The binder in this tutorial, a nanobody, covers a patch of loops and an adjoining helix on a META domain-containing protein from Altericroceibacterium. Acidic and hydrophobic side chains lie close together on this surface.

Target sequence: MRWSISCVLLLSLSACAIRPSADHQLADTRWRVTELDGEKPVGEKSADLTFSSNSLSANIGCNQIKGEWRVEERRLIAGPFGQTRMECRDIGLFEQEQALQSLLVASPTLTIENGRLTLQSSGHKAVLQQLNRQP

Starting nanobody: QVQLQESGGGVVGPGGSLRLACAFSGRTDAINIAAWFRQTPGEERDFVAAIKWKKGTLSYGDFVEGRFTITRDNAKNTVNLQMNFLKPEDTADYYCAARAIFPDGETGNYWGQGTQVTVSS

The two are predicted to dock like this:
């Protein structure tokens, strides 16, 4: 009897064991938006996403938001969000806030590579850099 | 290096209409967003309306409630704000604004001097 079944199973298990889950890579991390829909973020304050073990908070423009998060099938499932009620006082902040909020509630696909997070929905794309990395 | 020149402010009764205009000059090829803001004395500036220059995407502050329309005239490098059904609470200084993105990635924010709109009973 051939041992061919055991060799196939060992190879498949080895391939699966080398990749950490996206939940593990995001929990207790902070990310800065470096690009939104092909443009740099606006305003003097950075737009940052902070993941705790079960909570996502973000400065998205004029306001800050907070809600629960998880990852399913390479999608970020986030919200519903509580939000502050600040007026937008500078050019482009309202538009940035609307785009980021629409992206986050749309269950975007995510990709994490070398401290870079990409979130993509049908309507929006954000690229983020992990903050606690050394240059 | 973007210059803004506003016109069209004035005094009108409740329910009346005004049309504000903003003419852009200088590096108008770099304009990314054109916008209107307003400010009442003693308060912070508040967002009124914006247009993404190339795509034409429109945005309005919640208080607008369909009463204002921002339009762009590409041939004249102007942006207009049509204001209808004006209320006393619309009384403010109205500012034209632009955000530019230059080819090297540098950005600039440019503001007009403001034009007064007064809605009096």
């Amino acid at each position: 009897m051939r041992w061919s079944i055991s060799c196939v199973l060992l190879l498949s298990l080895s391939a699966c064991a080398i990749r950490p889950s996206a939940d593990h890579q995001l929990a207790d991390t902070r990310w800065r938006v470096t690009e939104l829909d092909g443009e740099k973020p606006v305003g003097e304050k950075s737009a940052d996403l902070t993941f705790s073990s079960n909570s996502l908070s973000a400065n998205i423009g004029c306001n800050q938001i907070k809600g629960e998060w998880r990852v399913e099938e390479r999608r970020l499932i986030a919200g519903p969000f509580g939000q502050t009620r600040m007026e937008c006082r500078d050019i482009g902040l309202f538009e940035q806030e609307q785009a980021l909020q629409s992206l986050l509630v749309a269950s975007p696909t995510l990709t994490i590579e070398n401290g870079r997070l990409t979130l993509q929905s049908s309507g929006h794309k954000a690229v983020l850099q992990q903050l606690n990395r050394q240059p | 290096q973007v210059q803004l020149q506003e016109s069209g402010g004035g005094v009108v009764g409740p329910g009346g209409s005004l049309r504000l205009a903003c003419a852009f000059s200088g590096r108008t090829d770099a304009i990314n967003i054109a916008a209107w803001f307003r400010q009442t004395p003693g308060e912070e500036r508040d967002f009124v309306a914006a247009i993404k220059w190339k795509k034409g995407t429109l945005s309005y502050g919640d208080f607008v409630e369909g009463r204002f329309t921002i339009t762009r005239d590409n041939a004249k490098n102007t942006v207009n704000l049509q204001m209808n059904f004006l209320k006393p609470e619309d009384t403010a200084d109205y500012y034209c604004a632009a955000r530019a993105i230059f080819p090297d990635g540098e950005t600039g924010n440019y503001w007009g001097q403001g034009t007064q709109v007064t809605v009096s009973s």

Every structure here is modelled, and each verdict on binding is a prediction drawn from the modelled interface, not a measurement. Numbering runs sequentially along each chain, without an antibody numbering scheme. Replacements are always in the binder. Each variant is made from and compared with the template, the best design so far.

## Variant 1

Problem: Take Asn32→Gln + Lys52→Phe + Asn109→Arg. Asn32 hydrogen-bonds to target Glu39, and Lys52 forms a salt bridge with it. Asn109 hydrogen-bonds to target Asp90 and rests on Ile91. A colleague expects poorer binding. Does the prediction agree?

Solution: Yes, predicted binding is far weaker, and no reliable pose emerges. Phenylalanine cannot keep the salt bridge, but any of the three replacements could be responsible.

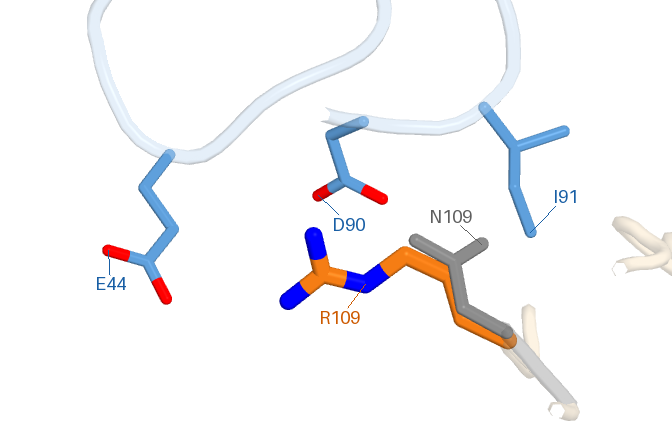
Asn109→Arg, laid onto the earlier pose near target Glu44, Asp90 and Ile91, with the old side chain gray, the new one orange and target residues blue. Here and below, any dashes link polar atoms that lie close in one sampled model; a bond that most other predictions lack is treated as absent in the text.

## Variant 2

Problem: Ala50, in CDR2, only grazes target Glu95. Weaker or stronger: the binder with Ala50→Val?

Solution: Weaker, the model predicts, and the complex becomes uncertain. A branched side chain may crowd the target's helix.

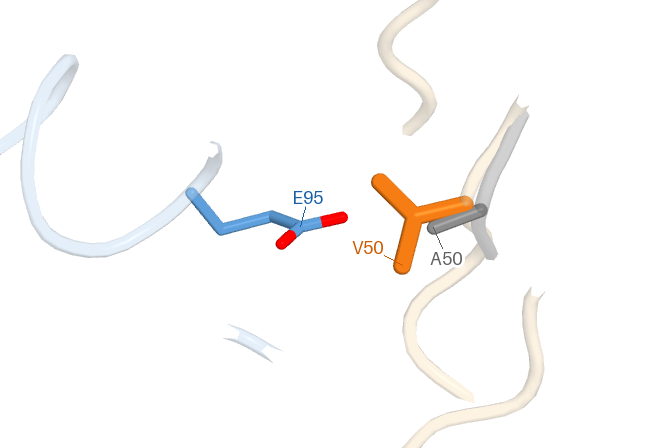
Ala50→Val, laid onto the earlier pose beside target Glu95.

## Variant 3

Problem: Asn32 hydrogen-bonds to target Glu39, while CDR3 residues Ile101 and Tyr110 brush target Glu39 and Ile91, respectively. Could you say whether Asn32→Arg + Ile101→Val + Tyr110→Trp is favourable?

Solution: It is predicted to be unfavourable. Arginine might seem a natural partner for glutamate, but without a dependable pose the cause stays unexplained.

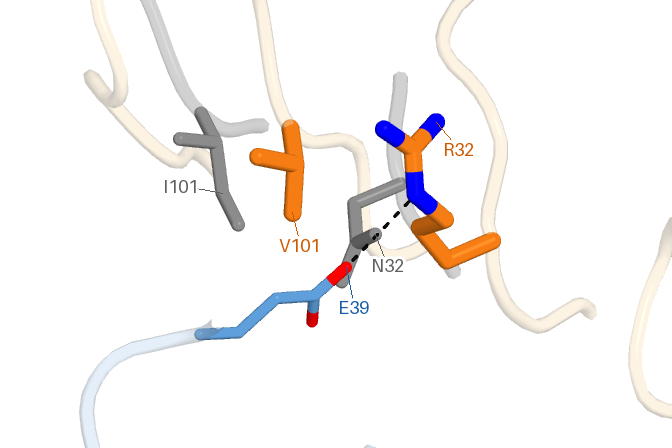
Asn32→Arg and Ile101→Val, with target Glu39.

## Variant 4

Problem: Ala50 grazes target Glu95, Ser59 lies against target Phe94 and Glu95, and Arg99 against target Val42 and Ile91. Is it true that Ala50→Thr + Ser59→Pro + Arg99→Tyr binds more poorly?

Solution: Yes, far more poorly in the prediction, with no trustworthy pose. Proline could distort the strand following the CDR2 loop, though its effect cannot be separated from the others.

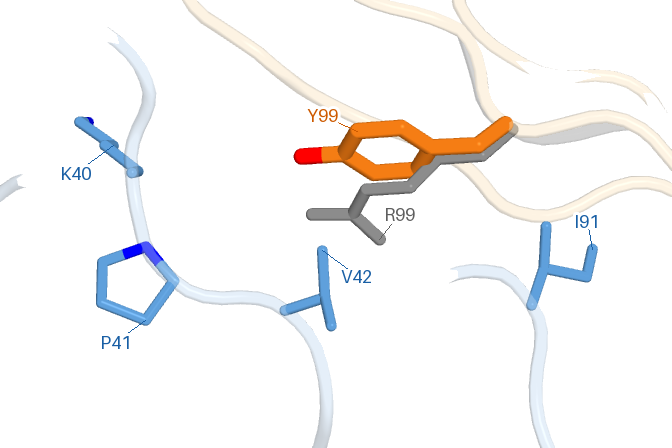
Arg99→Tyr, laid onto the earlier pose near target Lys40, Pro41, Val42 and Ile91.

## Variant 5

Problem: Ser59 meets the target's helix at Phe94 and Glu95. Does Ser59→Trp weaken or strengthen binding?

Solution: It strengthens predicted binding, and this variant becomes the template. Trp59 keeps both neighbours and reaches target Gln98; its broad ring probably covers the helix better than serine can.

Other contacts shift. Binder Ile33 now meets target Glu95, Ala35 meets Ile91, and Ile101 meets Glu39. Binder Asp46 leaves target Glu87, Trp111 leaves Ile91, and Phe47 loses its backbone hydrogen bond to Cys88.

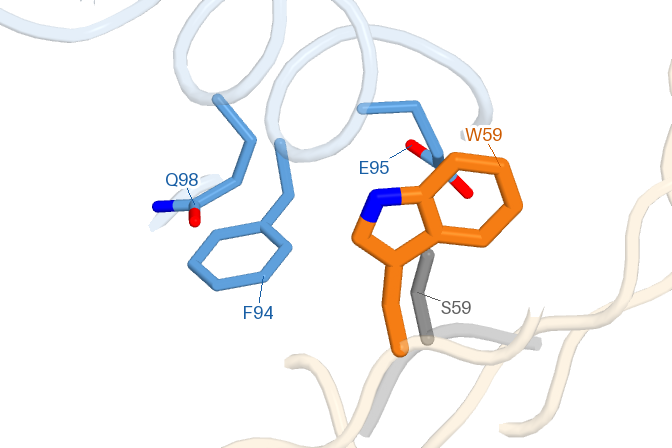
Ser59→Trp, with target Phe94, Glu95 and Gln98.

## Variant 6

Problem: Ala35, in CDR1, now sits against target Ile91. Would Ala35→Met be a favourable change?

Solution: No, it is predicted to be very unfavourable, and the model finds no convincing placement. Methionine's greasy chain ought to suit isoleucine, and the contacts do not explain the loss.

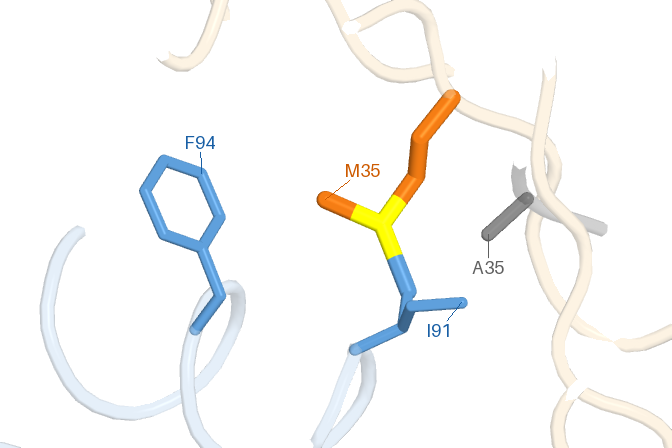
Ala35→Met, with target Ile91 and Phe94.

## Variant 7

Problem: Arg99, in CDR3, leans on target Val42 and Ile91. My colleague suspects that Arg99→Lys binds more poorly. What do you think?

Solution: The prediction sides with my colleague. Lys99 retains the charge and touches the same residues, so the contacts leave the difference unexplained.

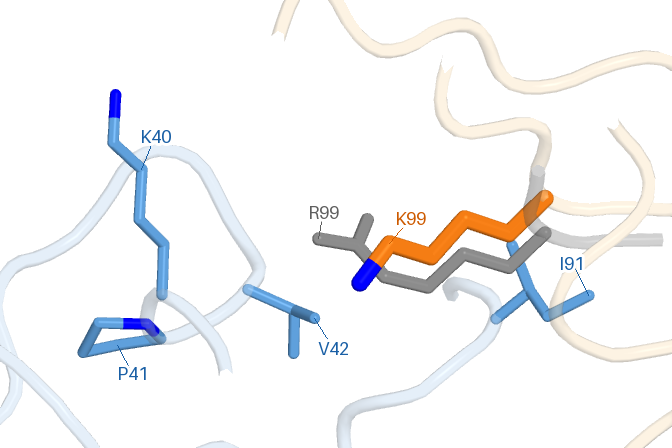
Arg99→Lys, with target Lys40, Pro41, Val42 and Ile91.

## Variant 8

Problem: Ile33, in CDR1, touches target Ile91 and Glu95. Weaker or stronger with Ile33→Arg?

Solution: Stronger, as computed, so Arg33 joins Trp59 in the template. It still lies against target Ile91 and forms salt bridges with Glu39 and Glu95, while binder Ile101 loses contact with Glu39. Arginine probably suits this mixed surface because its hydrocarbon stem can pack while its charged tip links the acidic side chains.

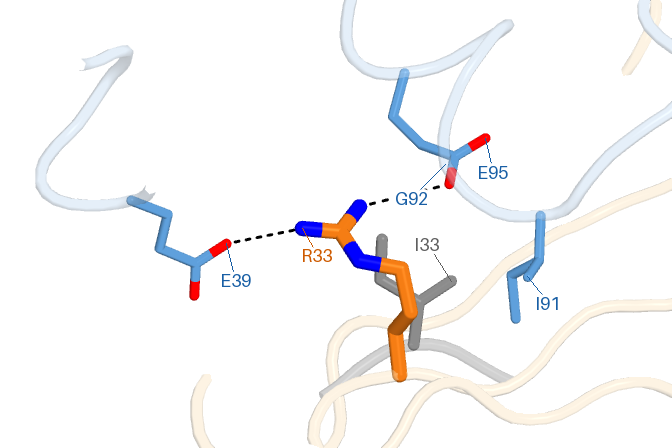
Ile33→Arg, with target Glu39, Ile91, Gly92 and Glu95.

## Variant 9

Problem: Return to Ala35, resting on target Ile91. May I ask whether Ala35→Tyr is favourable?

Solution: It is about neutral in the prediction, and the template stays. Tyr35 packs against target Ile91, Gly92 and Glu95 and hydrogen-bonds to Glu95. Binder Arg45 gains a salt bridge with target Asp90.

However, binder Asn32 loses its hydrogen bond to target Glu39, and Arg33 comes off Ile91. Near target Glu87, binder Glu43 and Glu44 move in as Asp46 moves away. Gains and losses seem to cancel. Since tyrosine fits, bulk alone cannot explain the methionine result.

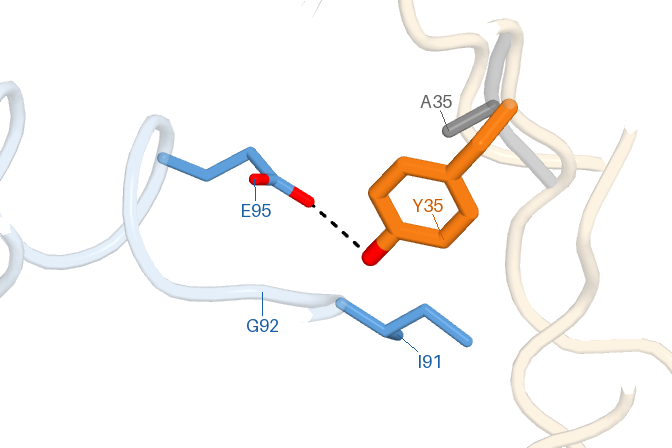
Ala35→Tyr, with target Ile91, Gly92 and Glu95.

## Variant 10

Problem: Arg33 bridges target Glu39 and Glu95 and touches Ile91. Is a colleague justified in expecting poorer binding from Arg33→Gly?

Solution: Yes, modelled binding is much poorer, with no settled pose. Glycine offers neither charge nor a side chain to pack, and may also loosen CDR1.

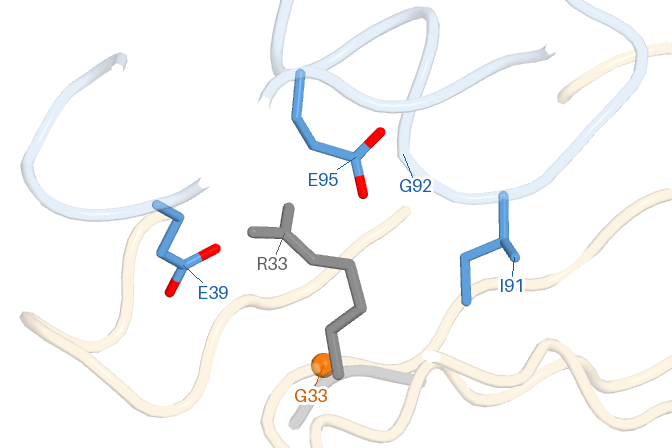
Arg33→Gly, with target Glu39, Ile91, Gly92 and Glu95.

## Variant 11

Problem: Arg33 pairs with target Glu39 and Glu95, Trp59 covers target Phe94 and Glu95, and Arg99 touches target Val42 and Ile91. Which way does Arg33→Glu + Trp59→Tyr + Arg99→Trp move binding?

Solution: Far weaker, by prediction, and no credible pose results. Glu33 would plausibly be repelled by the target's glutamates, but the other replacements may contribute.

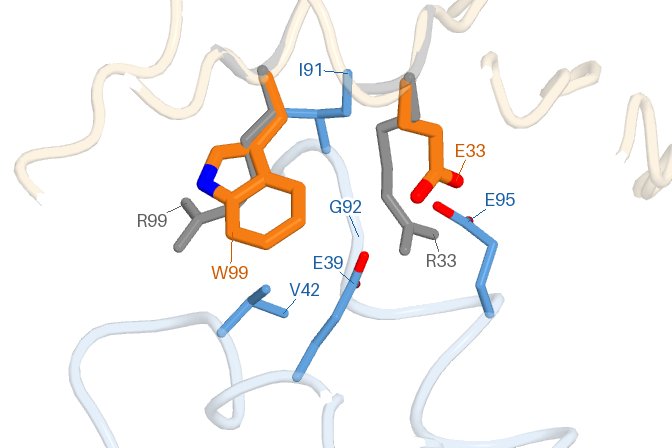
Arg99→Trp and Arg33→Glu, laid onto the earlier pose near target Glu39, Val42, Ile91, Gly92 and Glu95.

## Variant 12

Problem: Arg33 combines packing on target Ile91 with salt bridges to Glu39 and Glu95. Could you tell me whether Arg33→Val is favourable?

Solution: It is computed to be strongly unfavourable. Val33 still touches target Ile91, and binder Arg45 gains a backbone hydrogen bond to target Arg89, but the salt bridges vanish. This suggests that packing alone is a poor substitute for arginine's reach and charge.

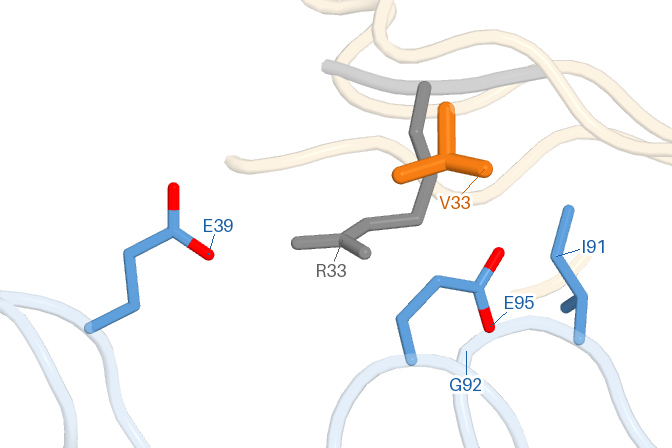
Arg33→Val, with target Glu39, Ile91, Gly92 and Glu95.

## Variant 13

Problem: Arg99 has hydrophobic neighbours, target Val42 and Ile91. Is it true that Arg99→Tyr, on its own, binds more poorly?

Solution: Yes, according to the model. Tyr99 keeps both contacts, but binder Ala97 loses its hold on target Ile91. The rigid ring may disturb how CDR3 settles around that residue.

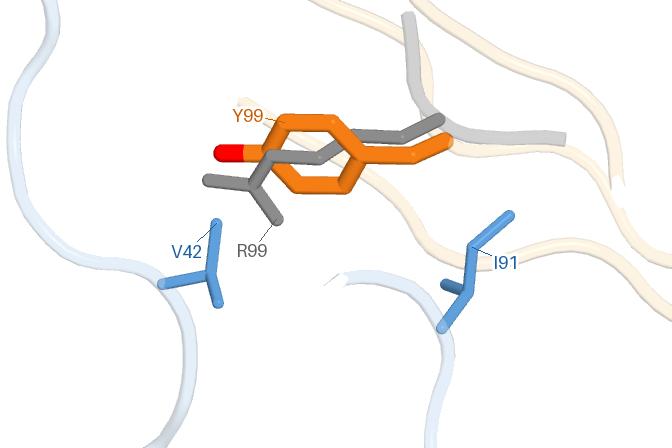
Arg99→Tyr, with target Val42 and Ile91.

## Variant 14

Problem: Asn32 hydrogen-bonds to target Glu39, Arg33 bridges target Glu39 and Glu95, and Trp59 lies on the target's helix. Weaker or stronger: Asn32→Tyr + Arg33→Lys + Trp59→Ser?

Solution: Much weaker in the prediction, without a reliable pose. Returning to serine undoes an earlier gain, so this variant cannot tell us whether lysine alone could stand in for Arg33.

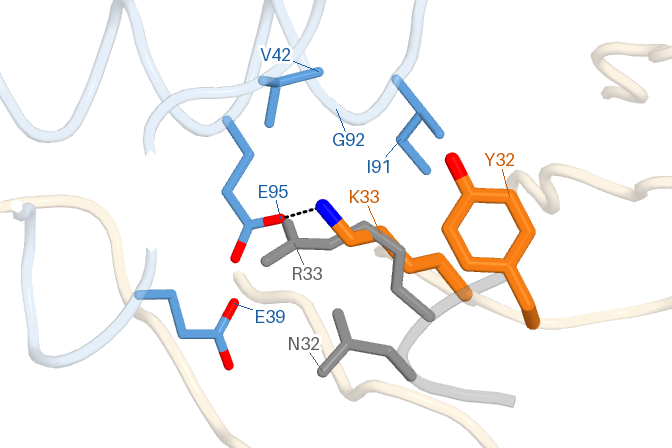
Arg33→Lys and Asn32→Tyr, with target Glu39, Val42, Ile91, Gly92 and Glu95.

## Variant 15

Problem: Asn32 hydrogen-bonds to the acidic target residue Glu39. Would you call Asn32→Lys favourable?

Solution: The model calls it unfavourable. Lys32 makes no lasting contact with the target, so the hydrogen bond goes and no salt bridge replaces it. An opposite charge probably helps only when geometry lets the pair meet.

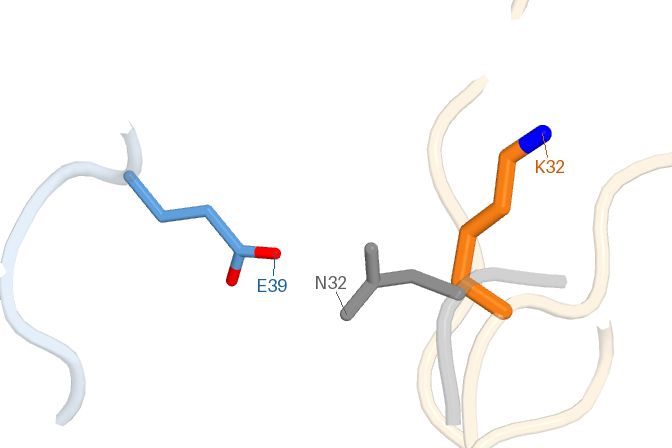
Asn32→Lys, with target Glu39.

## Variant 16

Problem: Ala35 presents a methyl group to target Ile91. My colleague thinks Ala35→Asp binds more poorly. Do you agree?

Solution: The model does, by a wide margin. Asp35 scarcely reaches Ile91. Binder Asn32 and Arg33 lose their bonds to target Glu39, Arg99 leaves target Val42, and binder Glu43 approaches the like-charged target Glu87. New contacts from binder Asp46 to the target's Cys88 backbone and from Trp111 to Ile91 do not compensate. A carboxylate is probably costly beside a hydrophobic residue on an acidic surface.

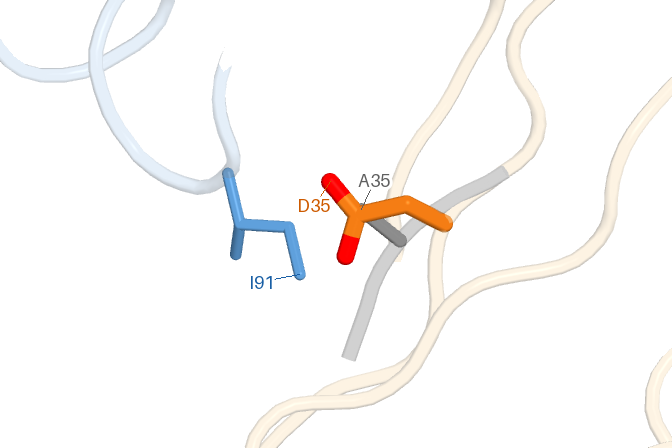
Ala35→Asp, with target Ile91.

## Variant 17

Problem: Arg99 still lies against target Val42 and Ile91. Is the binder weaker or stronger with Arg99→Phe?

Solution: Far weaker, as predicted, and its placement is uncertain. Together with tyrosine, this suggests that an aromatic ring fits poorly here, although the contacts do not show why phenylalanine fares worse.

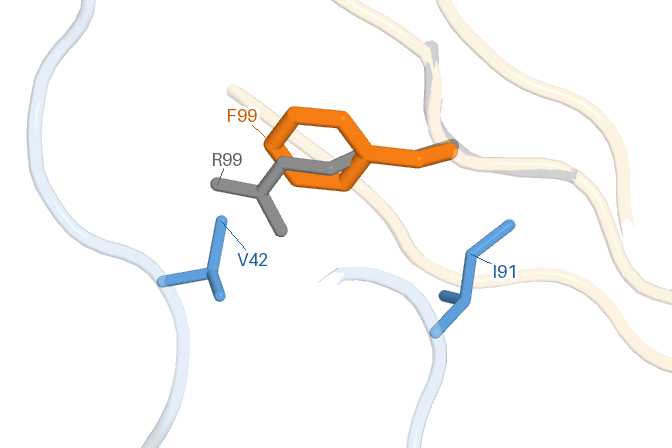
Arg99→Phe, with target Val42 and Ile91.

## Variant 18

Problem: Ala34 in CDR1 grazes target Ile91, Ala97 in CDR3 packs against it, and Arg99 touches both it and Val42. Could you say whether Ala34→Ser + Ala97→Pro + Arg99→Gln is favourable?

Solution: Yes, it is predicted to be favourable, and all three replacements enter the template. Ser34 still only grazes target Ile91, while Pro97 and Gln99 pack against it; the Val42 contact goes. Binder Arg33 gains contact with target Gly92, and Asn109 and Trp111 lose theirs with target Asp90. Proline may stiffen the base of CDR3, and glutamine may fit more neatly, but no replacement can be credited alone.

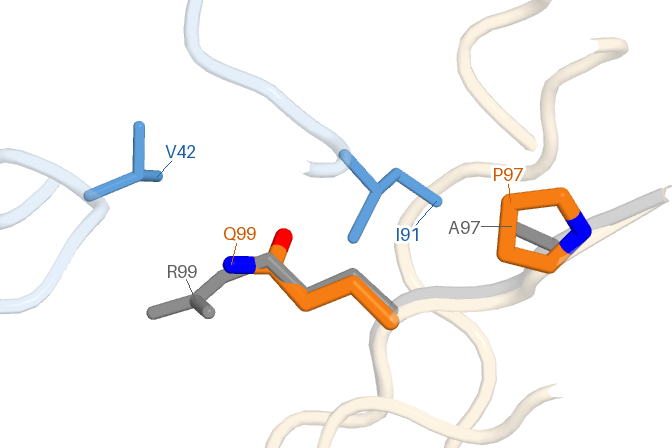
Arg99→Gln and Ala97→Pro, with target Val42 and Ile91.

## What the target asks of a binder

The best design carries Ile33→Arg + Ala34→Ser + Ser59→Trp + Ala97→Pro + Arg99→Gln. Its interface is modelled with confidence, and its predicted binding is far better than at the start.

Final nanobody: QVQLQESGGGVVGPGGSLRLACAFSGRTDAINRSAWFRQTPGEERDFVAAIKWKKGTLWYGDFVEGRFTITRDNAKNTVNLQMNFLKPEDTADYYCPAQAIFPDGETGNYWGQGTQVTVSS

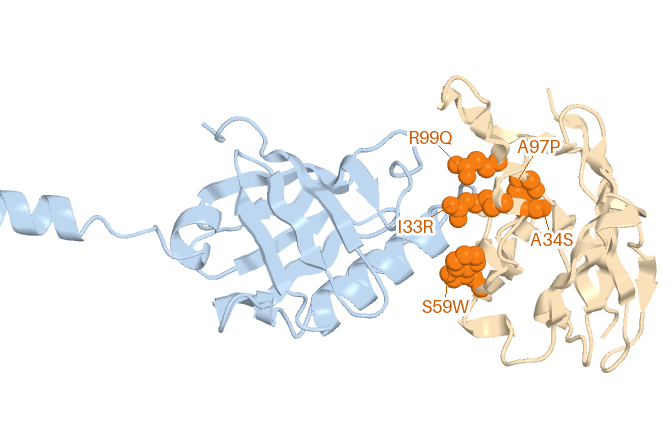
The final complex, with the target pale blue, the binder pale orange and side chains that differ from the start as orange spheres.

The predictions favour a binder that surrounds target Ile91, here with Arg33, Ala35, Phe37, Pro97, Gln99 and Asn109. They favour arginine at binder position 33, joining target Glu39 and Glu95, with Lys52 also paired to Glu39. Against the target's helix they favour tryptophan at 59 and alanine at 50, alongside Phe47. Framework residues Phe37, Glu44 and Arg45 hold the target loop at Arg89, although their individual importance is untested.

The predictions disfavour glycine or valine at binder position 33, lysine at 32 and valine at 50. Position 35 accepts alanine or tyrosine, but not methionine or aspartate. At 99, lysine and the aromatic rings tried fall short of arginine, and glutamine is supported only together with Ser34 and Pro97.